A nanobody on a helical surface of an aldolase: a case study in side-chain choice

The target is an aldolase from the bacterial family Aurantimonadaceae; the sequence shown may be one domain of the full protein. The binder is a nanobody, a single antibody domain that reaches its target mainly through three loops, CDR1, CDR2 and CDR3. Residues are numbered sequentially along each chain as shown, not by an antibody scheme.

Target sequence: MSLRDRGDDFEARFAHDADLRFRVESRATKLLGLWAAGRLGRSGDPAETYAADLVRHDLGAAGSDDVVDKVTADLAGQASREEVVRQLGAARLEAERQIRAQ

Starting nanobody: QVQLVESGGGSVQPGESLRLSCQASGRMSNFYALAWYRQAPGKQRELVARIVGNIGPEYGDSAWGRFTISRDNTRNTVYLQMTSLNVEDTAVYYCNGRRFTSLDGLDTVEYWGRGTQVTVSS

The two are predicted to dock like this:
């Protein structure tokens, strides 16, 4: 489930460029994974491994709800689903900034 | 070293059908986007059809309603089924694939086939 305001803006901003939308989503998933790894107390290679596995999982699955559910489950109560959704929204904004700065 | 190799081009009469195939030397599933482009003499290369991730296909205006893109990861192949061909469809058709260079979700690389000629003439 995307953040209502950010999710709506995100889809509207990329309605005509599915490739850019997909790239932003994939980068956002990586950033979300790094945040989640931090909440689990991981840094360095263990954090990168978690985030990379999350990206790999997302590339094989549909929709942002799947990645939110997985991260929420992985955090095992250390963050609410609502917090994960909020963090995904922030990750999308940062991902877009990073891709556009390329 | 990933290669995309098109086949199935040829000469046909208006109204006929062709199916183009594009085979990857690596895993087709490694591409998050697969597309067909075409370039007619004196024109810019244009998108014909594209699949991005799990999103349904996109079609360029010239292909809408007549062409179908599909992907078979077990055969490592992407197809373009073309029907109701007309003279304006005469072009070199290119297979295109894009994948991430790593799982960082940021850097991508694009691969092009060398093209296959489709000629529609009466």
């Amino acid at each position: 489930m995307s953040l209502r305001d950010r999710g709506d803006d995100f889809e509207a901003r990329f309605a005509h460029d599915a490739d850019l939308r997909f790239r932003v989503e994939s980068r956002a998933t990586k950033l979300l994974g790094l945040w989640a790894a931090g909440r689990l107390g991981r840094s360095g290679d263990p954090a990168e491994t978690y985030a990379a596995d999350l990206v790999r999982h997302d590339l094989g699955a549909a929709g942002s709800d799947d990645v939110v559910d997985k991260v929420t489950a992985d955090l095992a109560g250390q963050a609410s689903r609502e917090e994960v959704v909020r963090q995904l929204g922030a990750a999308r904004l940062e991902a877009e900034r990073q891709i556009r700065a390329q | 070293q990933v290669q995309l190799v098109e086949s199935g081009g040829g000469s046909v009469q208006p109204g006929e059908s062709l199916r183009l195939s594009c085979q990857a030397s690596g895993r087709m599933s490694n591409f998050y986007a697969l597309a067909w482009y075409r370039q007619a003499p004196g024109k810019q290369r244009e998108l014909v059809a594209r699949i991005v991730g799990n999103i349904g296909p996109e079609y360029g205006d010239s292909a809408w309603g007549r062409f179908t893109i599909s992907r078979d990861n077990t055969r490592n192949t992407v197809y373009l089924q073309m029907t109701s061909l007309n003279v304006e469809d005469t072009a070199v058709y290119y297979c295109n694939g894009r994948r991430f260079t790593s799982l960082d979700g940021l850097d991508t690389v694009e691969y092009w086939g060398r093209g296959t000629q489709v000629t529609v003439s009466s």

The starting design sits on a mostly helical face of the target, where greasy residues lie among charged ones. From CDR1, the binder's Tyr32 hydrogen-bonds to the target's Asp19 and rests against Phe22 and Arg23. From CDR2, Val52 lies against the target's Ala18 and Phe22. CDR3 supplies the rest: Arg98 forms a salt bridge with the target's Asp19, Phe100 covers Phe22, Arg23, Ser26 and Leu59, Leu103 sits among Ala52, Val55 and Arg56, and Leu106 lies over Arg27, Gln98, Ile99 and Gln102. The backbones of Asp104 and Gly105 hydrogen-bond to the target's Arg27.

Both the structures and the outcomes described here are computed, with a model's own assessment of the interface standing in for any laboratory measurement of binding. Each step changes the running best, meaning the most favored design so far, and a mutation is kept only if the result scores above it.

The first step is I55M, in CDR2. The calculation favors it over the starting design, and Met55 is carried forward. The binder's Ile55 makes only slight contact with the target's Ala18, whereas Met55 lies against both Ala18 and Phe22. The likely gain is nonpolar contact, since methionine's longer, flexible side chain suits a greasy patch.

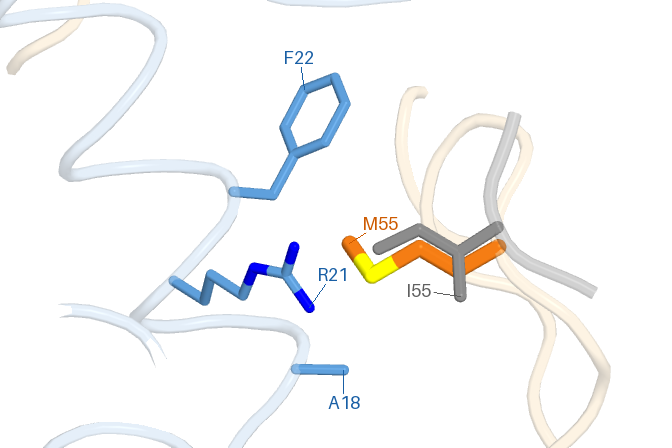
I55M in close-up, with the old side chain gray, the new one orange and the target's Ala18, Arg21 and Phe22 blue. Throughout, dashed lines are the polar contacts of just the one model drawn; the discussion ignores those that don't recur across predictions.

The next step joins two mutations, G53L + L106E, one in CDR2 and one in CDR3. The pair scores far below the running best, and neither is kept. Gly53 has a light contact with the target's Phe22, while Leu106 covers Arg27, Gln98, Ile99 and Gln102. The model offers no dependable placement for the double mutant, so its new contacts cannot be read. Glutamate gives up leucine's nonpolar surface, which may contribute, but the pair alone cannot divide the blame.

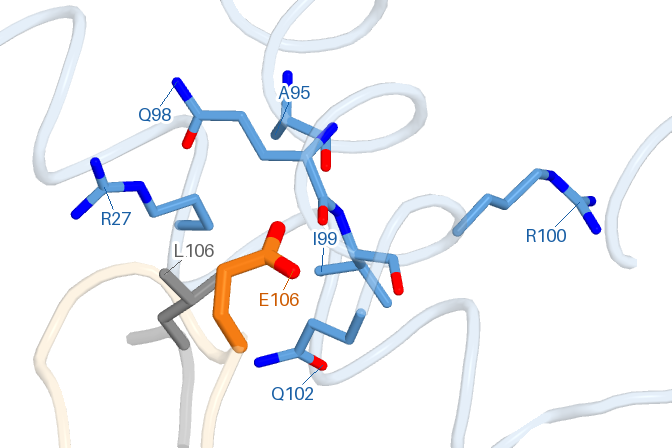
L106E laid onto the pose of the earlier design, with the target's Arg27, Ala95, Gln98, Ile99, Arg100 and Gln102.

L103V shortens a nonpolar side chain in CDR3. It is disfavored by the calculation, and Leu103 stays. In the running best, this leucine rests against the target's Ala52 and Arg56. The valine variant has no reliably predicted pose, so the loss cannot be traced contact by contact. A plausible reason is size: valine is also nonpolar, but it is smaller and has less surface to offer.

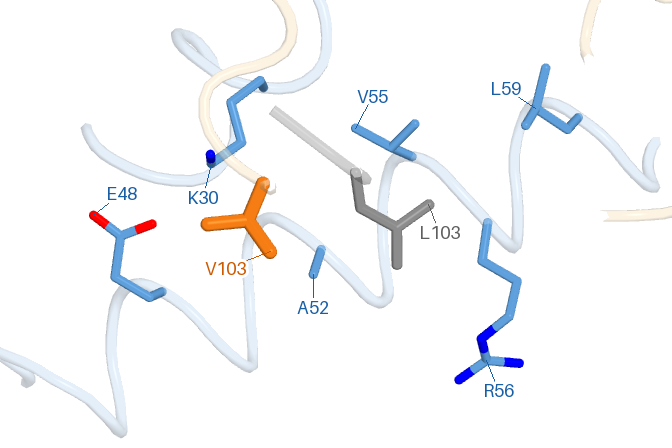
L103V in close-up, with the target's Lys30, Glu48, Ala52, Val55, Arg56 and Leu59.

Y32I replaces the CDR1 tyrosine with a branched aliphatic residue. Computed binding goes down sharply, and the running best is unchanged. Tyr32 combines a hydrogen bond to the target's Asp19 with contact against Asp19, Phe22 and Arg23. Isoleucine has neither a hydroxyl nor an aromatic ring, so it cannot replace that combination. This probably explains much of the drop, though the variant's own pose is too uncertain to confirm it.

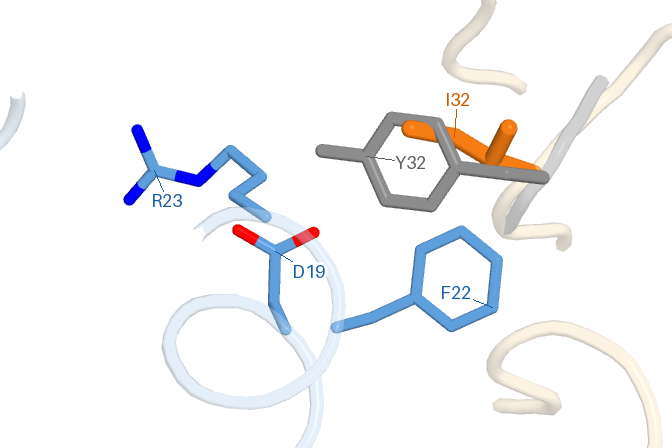
Y32I laid onto the pose of the earlier design, with the target's Asp19, Phe22 and Arg23.

R98N exchanges a long, positively charged CDR3 side chain for a short, neutral one. The variant scores below the running best and is set aside. Arg98 forms a salt bridge with the target's Asp19; Asn98 keeps only a slight contact there. Nearby, Val52 loses its contact with Asp19 and Met55 loses its contact with Ala18. Asparagine is polar but uncharged, so the missing charge pairing is the likeliest reason for the lower score.

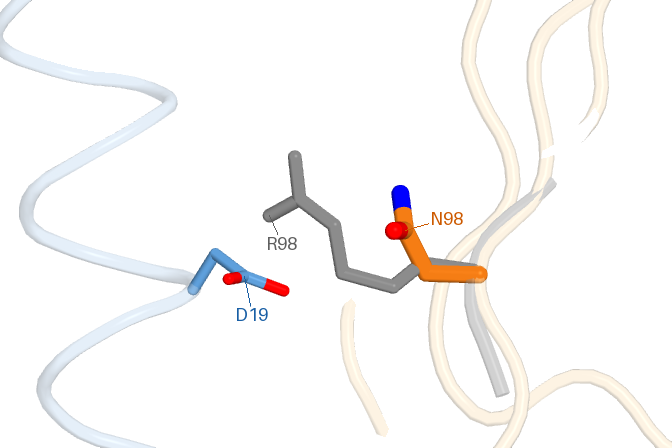
R98N, with the old binder laid onto the new pose and the target's Asp19 shown.

G53I returns to the CDR2 glycine, this time on its own. It scores about level with the running best, so Gly53 remains. Isoleucine turns a light contact with the target's Phe22 into a fuller one, while Thr108 in CDR3 loses its contact with Arg23. One contact gained and one lost may roughly cancel, although the contacts do not prove it. The result also shows that a bulky nonpolar residue at position 53 can be tolerated in the prediction.

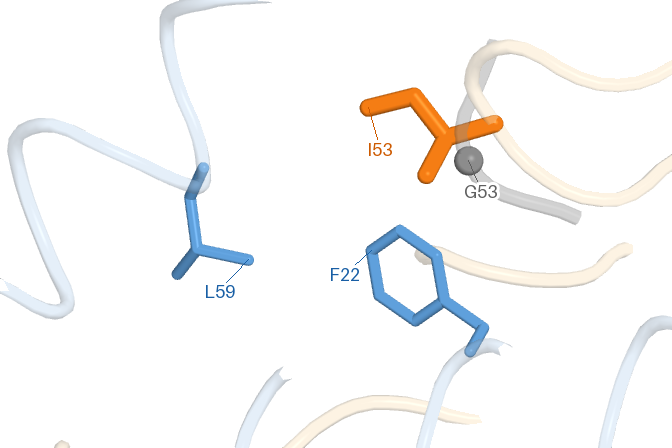
G53I in close-up, with the target's Phe22 and Leu59.

R98D reverses the charge at the CDR3 arginine. The calculation disfavors it strongly, and Arg98 is retained. Where arginine pairs with the target's Asp19, aspartate would bring a second negative charge toward the first. Repulsion is a reasonable inference, and it fits with neutral asparagine having a milder penalty at this position. The model does not place the variant with confidence, so its actual contacts remain unknown.

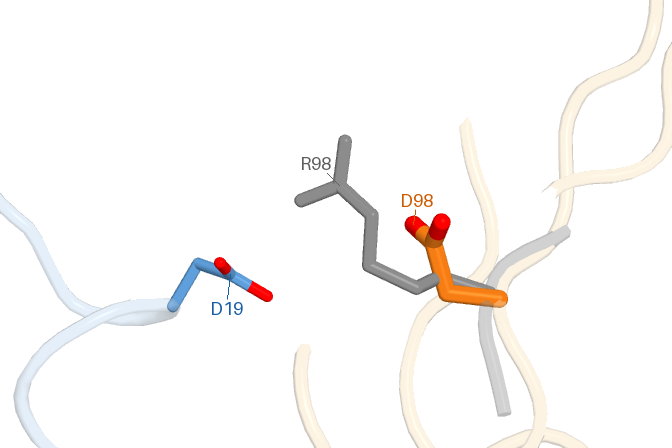
R98D laid onto the pose of the earlier design, with the target's Asp19.

Y32F + D104S changes CDR1 and CDR3 together. The combination falls far below the running best, and both original residues stay. Phenylalanine retains an aromatic ring but lacks the hydroxyl that lets Tyr32 hydrogen-bond to the target's Asp19. At position 104, the hydrogen bond to Arg27 comes from the binder's backbone, so the serine side chain does not directly remove it. Losing the tyrosine hydroxyl may matter, but without a dependable pose or either mutation alone, the cause stays open.

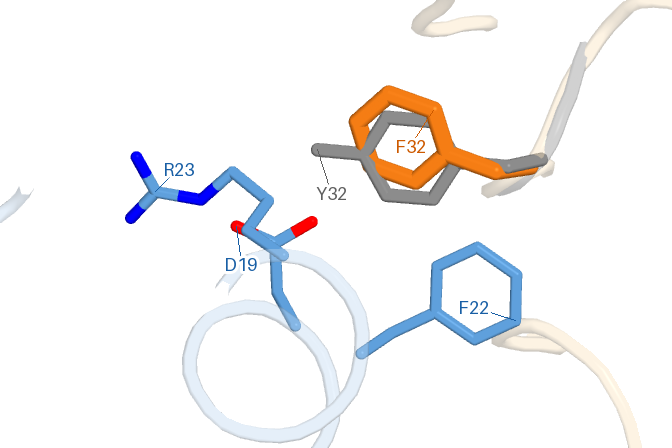
Y32F laid onto the pose of the earlier design, with the target's Asp19, Phe22 and Arg23.

G105T adds a small, polar side chain to CDR3. It scores above the running best, and Thr105 is carried forward. The threonine itself makes only light contact with the target's Arg27 and Lys30. Around it, Asp104's backbone hydrogen bond moves from Arg27 to Lys30, and Leu106 gains contact with Ser26 but loses Gln98. Phe100 no longer rests against Arg23, and Asp104 now lies near Glu48, a pairing of like charges. The gain may come from this resettling of the loop, as the direct contacts of Thr105 explain little.

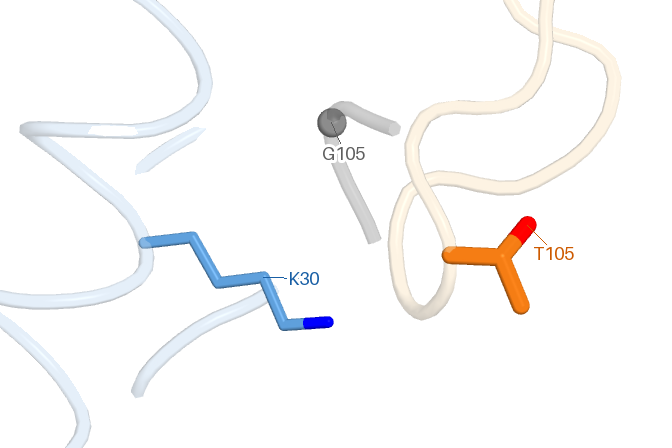
G105T, with the old binder laid onto the new pose and the target's Lys30 shown.

Y32W puts the largest aromatic side chain at the CDR1 position. Computed binding goes down, and Tyr32 keeps its place. Trp32 still rests against the target's Asp19, Phe22 and Arg23, but the hydrogen bond to Asp19 is gone. Because the aromatic contacts survive, the lost hydrogen bond is the most likely reason for the decline, though tryptophan's greater bulk could also play a part.

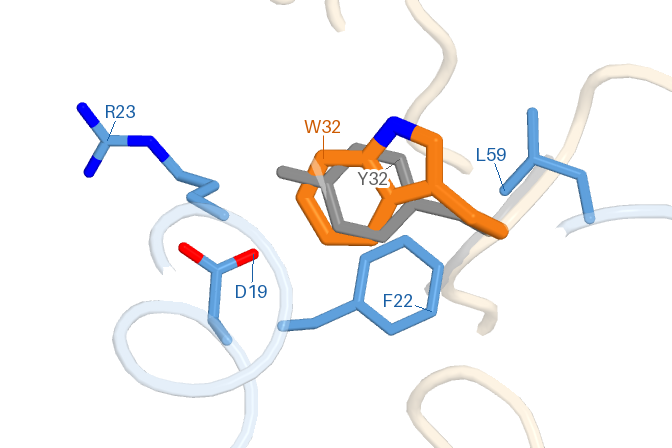
Y32W in close-up, with the target's Asp19, Phe22, Arg23 and Leu59.

E58F swaps a charged CDR2 residue for an aromatic one. The score is essentially unchanged, and Glu58 stays. The glutamate side chain hydrogen-bonds to the backbone of the target's Ala18 and also lies against that residue. Phe58 instead covers Phe14, Ala15 and Ala18. Elsewhere, the binder's Arg50 loses its salt bridge with the target's Asp17. The added nonpolar contact may be offset by these polar losses, leaving no net advantage.

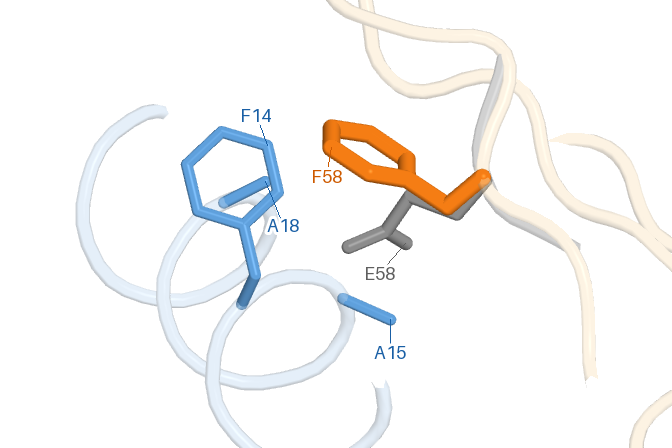
E58F, with the old binder laid onto the new pose and the target's Phe14, Ala15 and Ala18 shown.

A33L enlarges a small nonpolar residue in CDR1. The calculation favors it, and Leu33 joins the running best. Alanine has only slight contact with the target's Asp19, whereas leucine lies firmly against it. The change has costs: Arg50 loses its salt bridge with Asp17, Val52 its contact with Asp19, and Leu106 its contact with Ser26. The larger side chain's added contact probably outweighs them in the model, which suggests that the Arg50 bridge is not essential to the score.

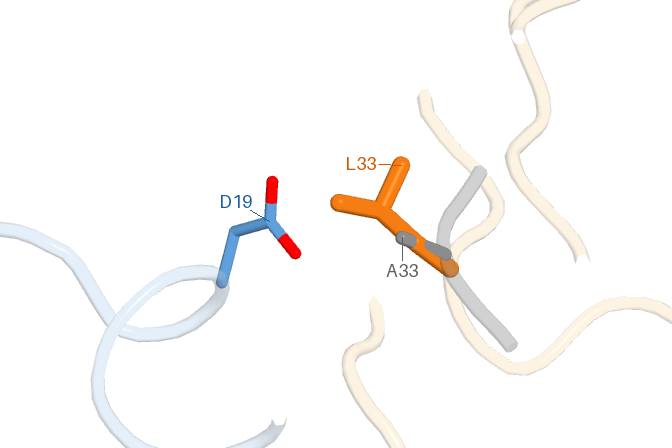
A33L in close-up, with the target's Asp19.

L33D + N54T alters the new CDR1 leucine along with a CDR2 asparagine. The pair scores far below the running best, and neither mutation is kept. Leu33 rests against the target's Asp19, so an aspartate there would bring like charges together, a plausible source of trouble. Asn54 has light contact with Ala61, Ala62 and Gly63. The variant lacks a trustworthy pose, and the separate effect of N54T is unknown.

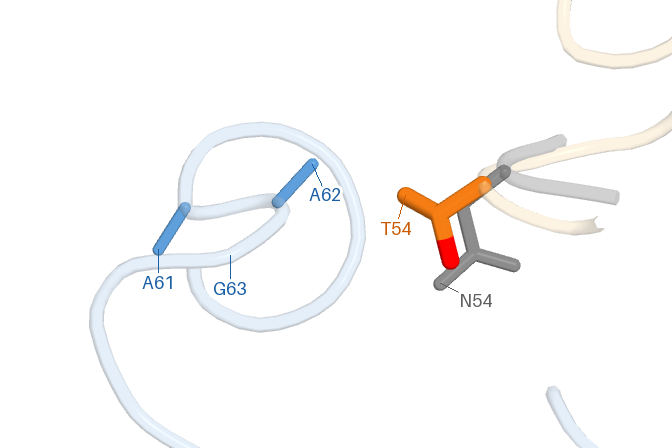
N54T in close-up, with the target's Ala61, Ala62 and Gly63.

F100Y + D104I changes two CDR3 positions. Together they score above the running best, and both are carried forward. Tyr100 gives up Phe100's contact with the target's Phe22 but keeps Ser26 and Leu59 and adds a hydrogen bond to Ser26. Ile104 keeps the backbone hydrogen bond to Lys30 and lies against Glu48, where Asp104 had placed a like charge. Leu106 regains contact with Ser26, while Thr105 loses a backbone hydrogen bond to Arg27. The new hydrogen bond and the removal of charge repulsion could both help; their shares cannot be separated.

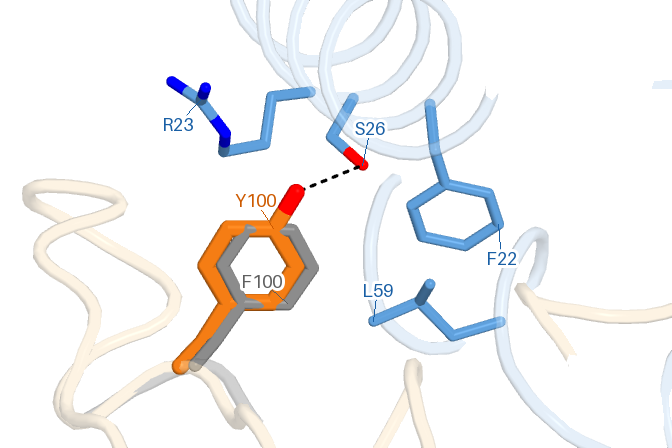
F100Y in close-up, with the target's Phe22, Arg23, Ser26 and Leu59.

G53K places a long, positively charged side chain at the CDR2 glycine. It scores about the same as the running best, so the glycine remains. Lys53 lies against the target's Phe22 and Leu59, and its side chain hydrogen-bonds to the backbone of Leu59. These contacts look useful, yet they bring no computed gain, and the contacts alone do not show why.

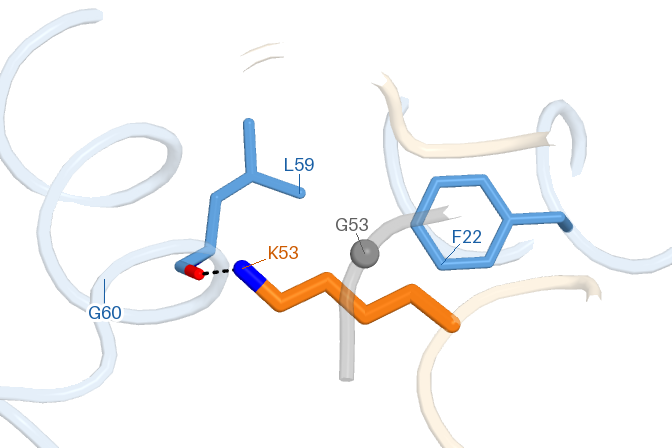
G53K in close-up, with the target's Phe22, Leu59 and Gly60.

T105I exchanges the CDR3 threonine for a residue that is also branched but wholly nonpolar. The variant scores below the running best, and Thr105 stays. Both side chains have only slight contact with the target's Arg27 and Lys30, so the contact list does not explain the difference. One cautious inference is that threonine's polar hydroxyl suits these charged surroundings better than a purely greasy side chain.

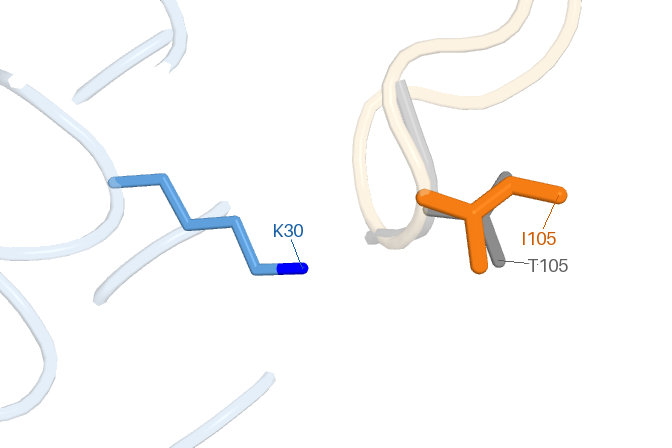
T105I in close-up, with the target's Lys30.

The overall best is therefore the design carrying A33L, I55M, F100Y, D104I and G105T. The calculation places it far above the starting nanobody, and its interface is predicted with confidence. Whether it binds in reality is unknown.

Final nanobody: QVQLVESGGGSVQPGESLRLSCQASGRMSNFYLLAWYRQAPGKQRELVARIVGNMGPEYGDSAWGRFTISRDNTRNTVYLQMTSLNVEDTAVYYCNGRRYTSLITLDTVEYWGRGTQVTVSS

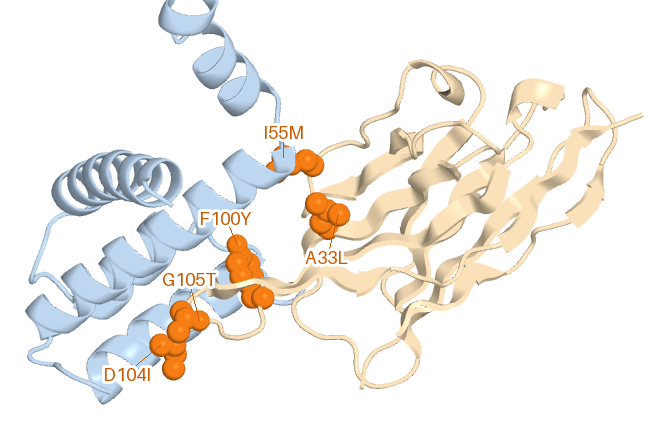
The whole final complex, with the target pale blue, the binder pale orange and the side chains that differ from the start shown as orange spheres.

What the predictions favor on this target is a binder that matches both its charges and its greasy patches. Around the target's Asp19, they favor tyrosine at position 32 and arginine at 98. Tryptophan and isoleucine both score lower at 32, which supports a side chain that is aromatic and can also hydrogen-bond; phenylalanine was tried only alongside another mutation. At 98, neutral asparagine is disfavored and negative aspartate more so, in keeping with a need for positive charge. Leucine at 33 adds favorable contact with Asp19. Aspartate there is best avoided on charge grounds, though it was tested only in a pair.

Against the target's Ala18 and Phe22, the predictions favor methionine at 55, next to Val52. Near Ala52, Arg56 and Leu59, they favor leucine at 103 over the smaller valine. Leucine at 106 offers nonpolar contact with Ser26, Arg27 and Lys30; glutamate there is a doubtful choice, again known only from a pair. Tyrosine at 100 and isoleucine at 104 are favored together, bringing a hydrogen bond to Ser26 and an uncharged neighbor for Glu48. At 105, threonine is favored over both the original glycine and isoleucine, for reasons the contacts leave largely open.

Positions 53 and 58 appear more permissive: isoleucine or lysine at 53, and phenylalanine at 58, gain contacts without improving the score. More contact is thus not enough by itself. The predictions reward side chains whose charge, polarity and size suit their particular neighbors, and they penalize most clearly the loss of the polar and charged partners of Asp19.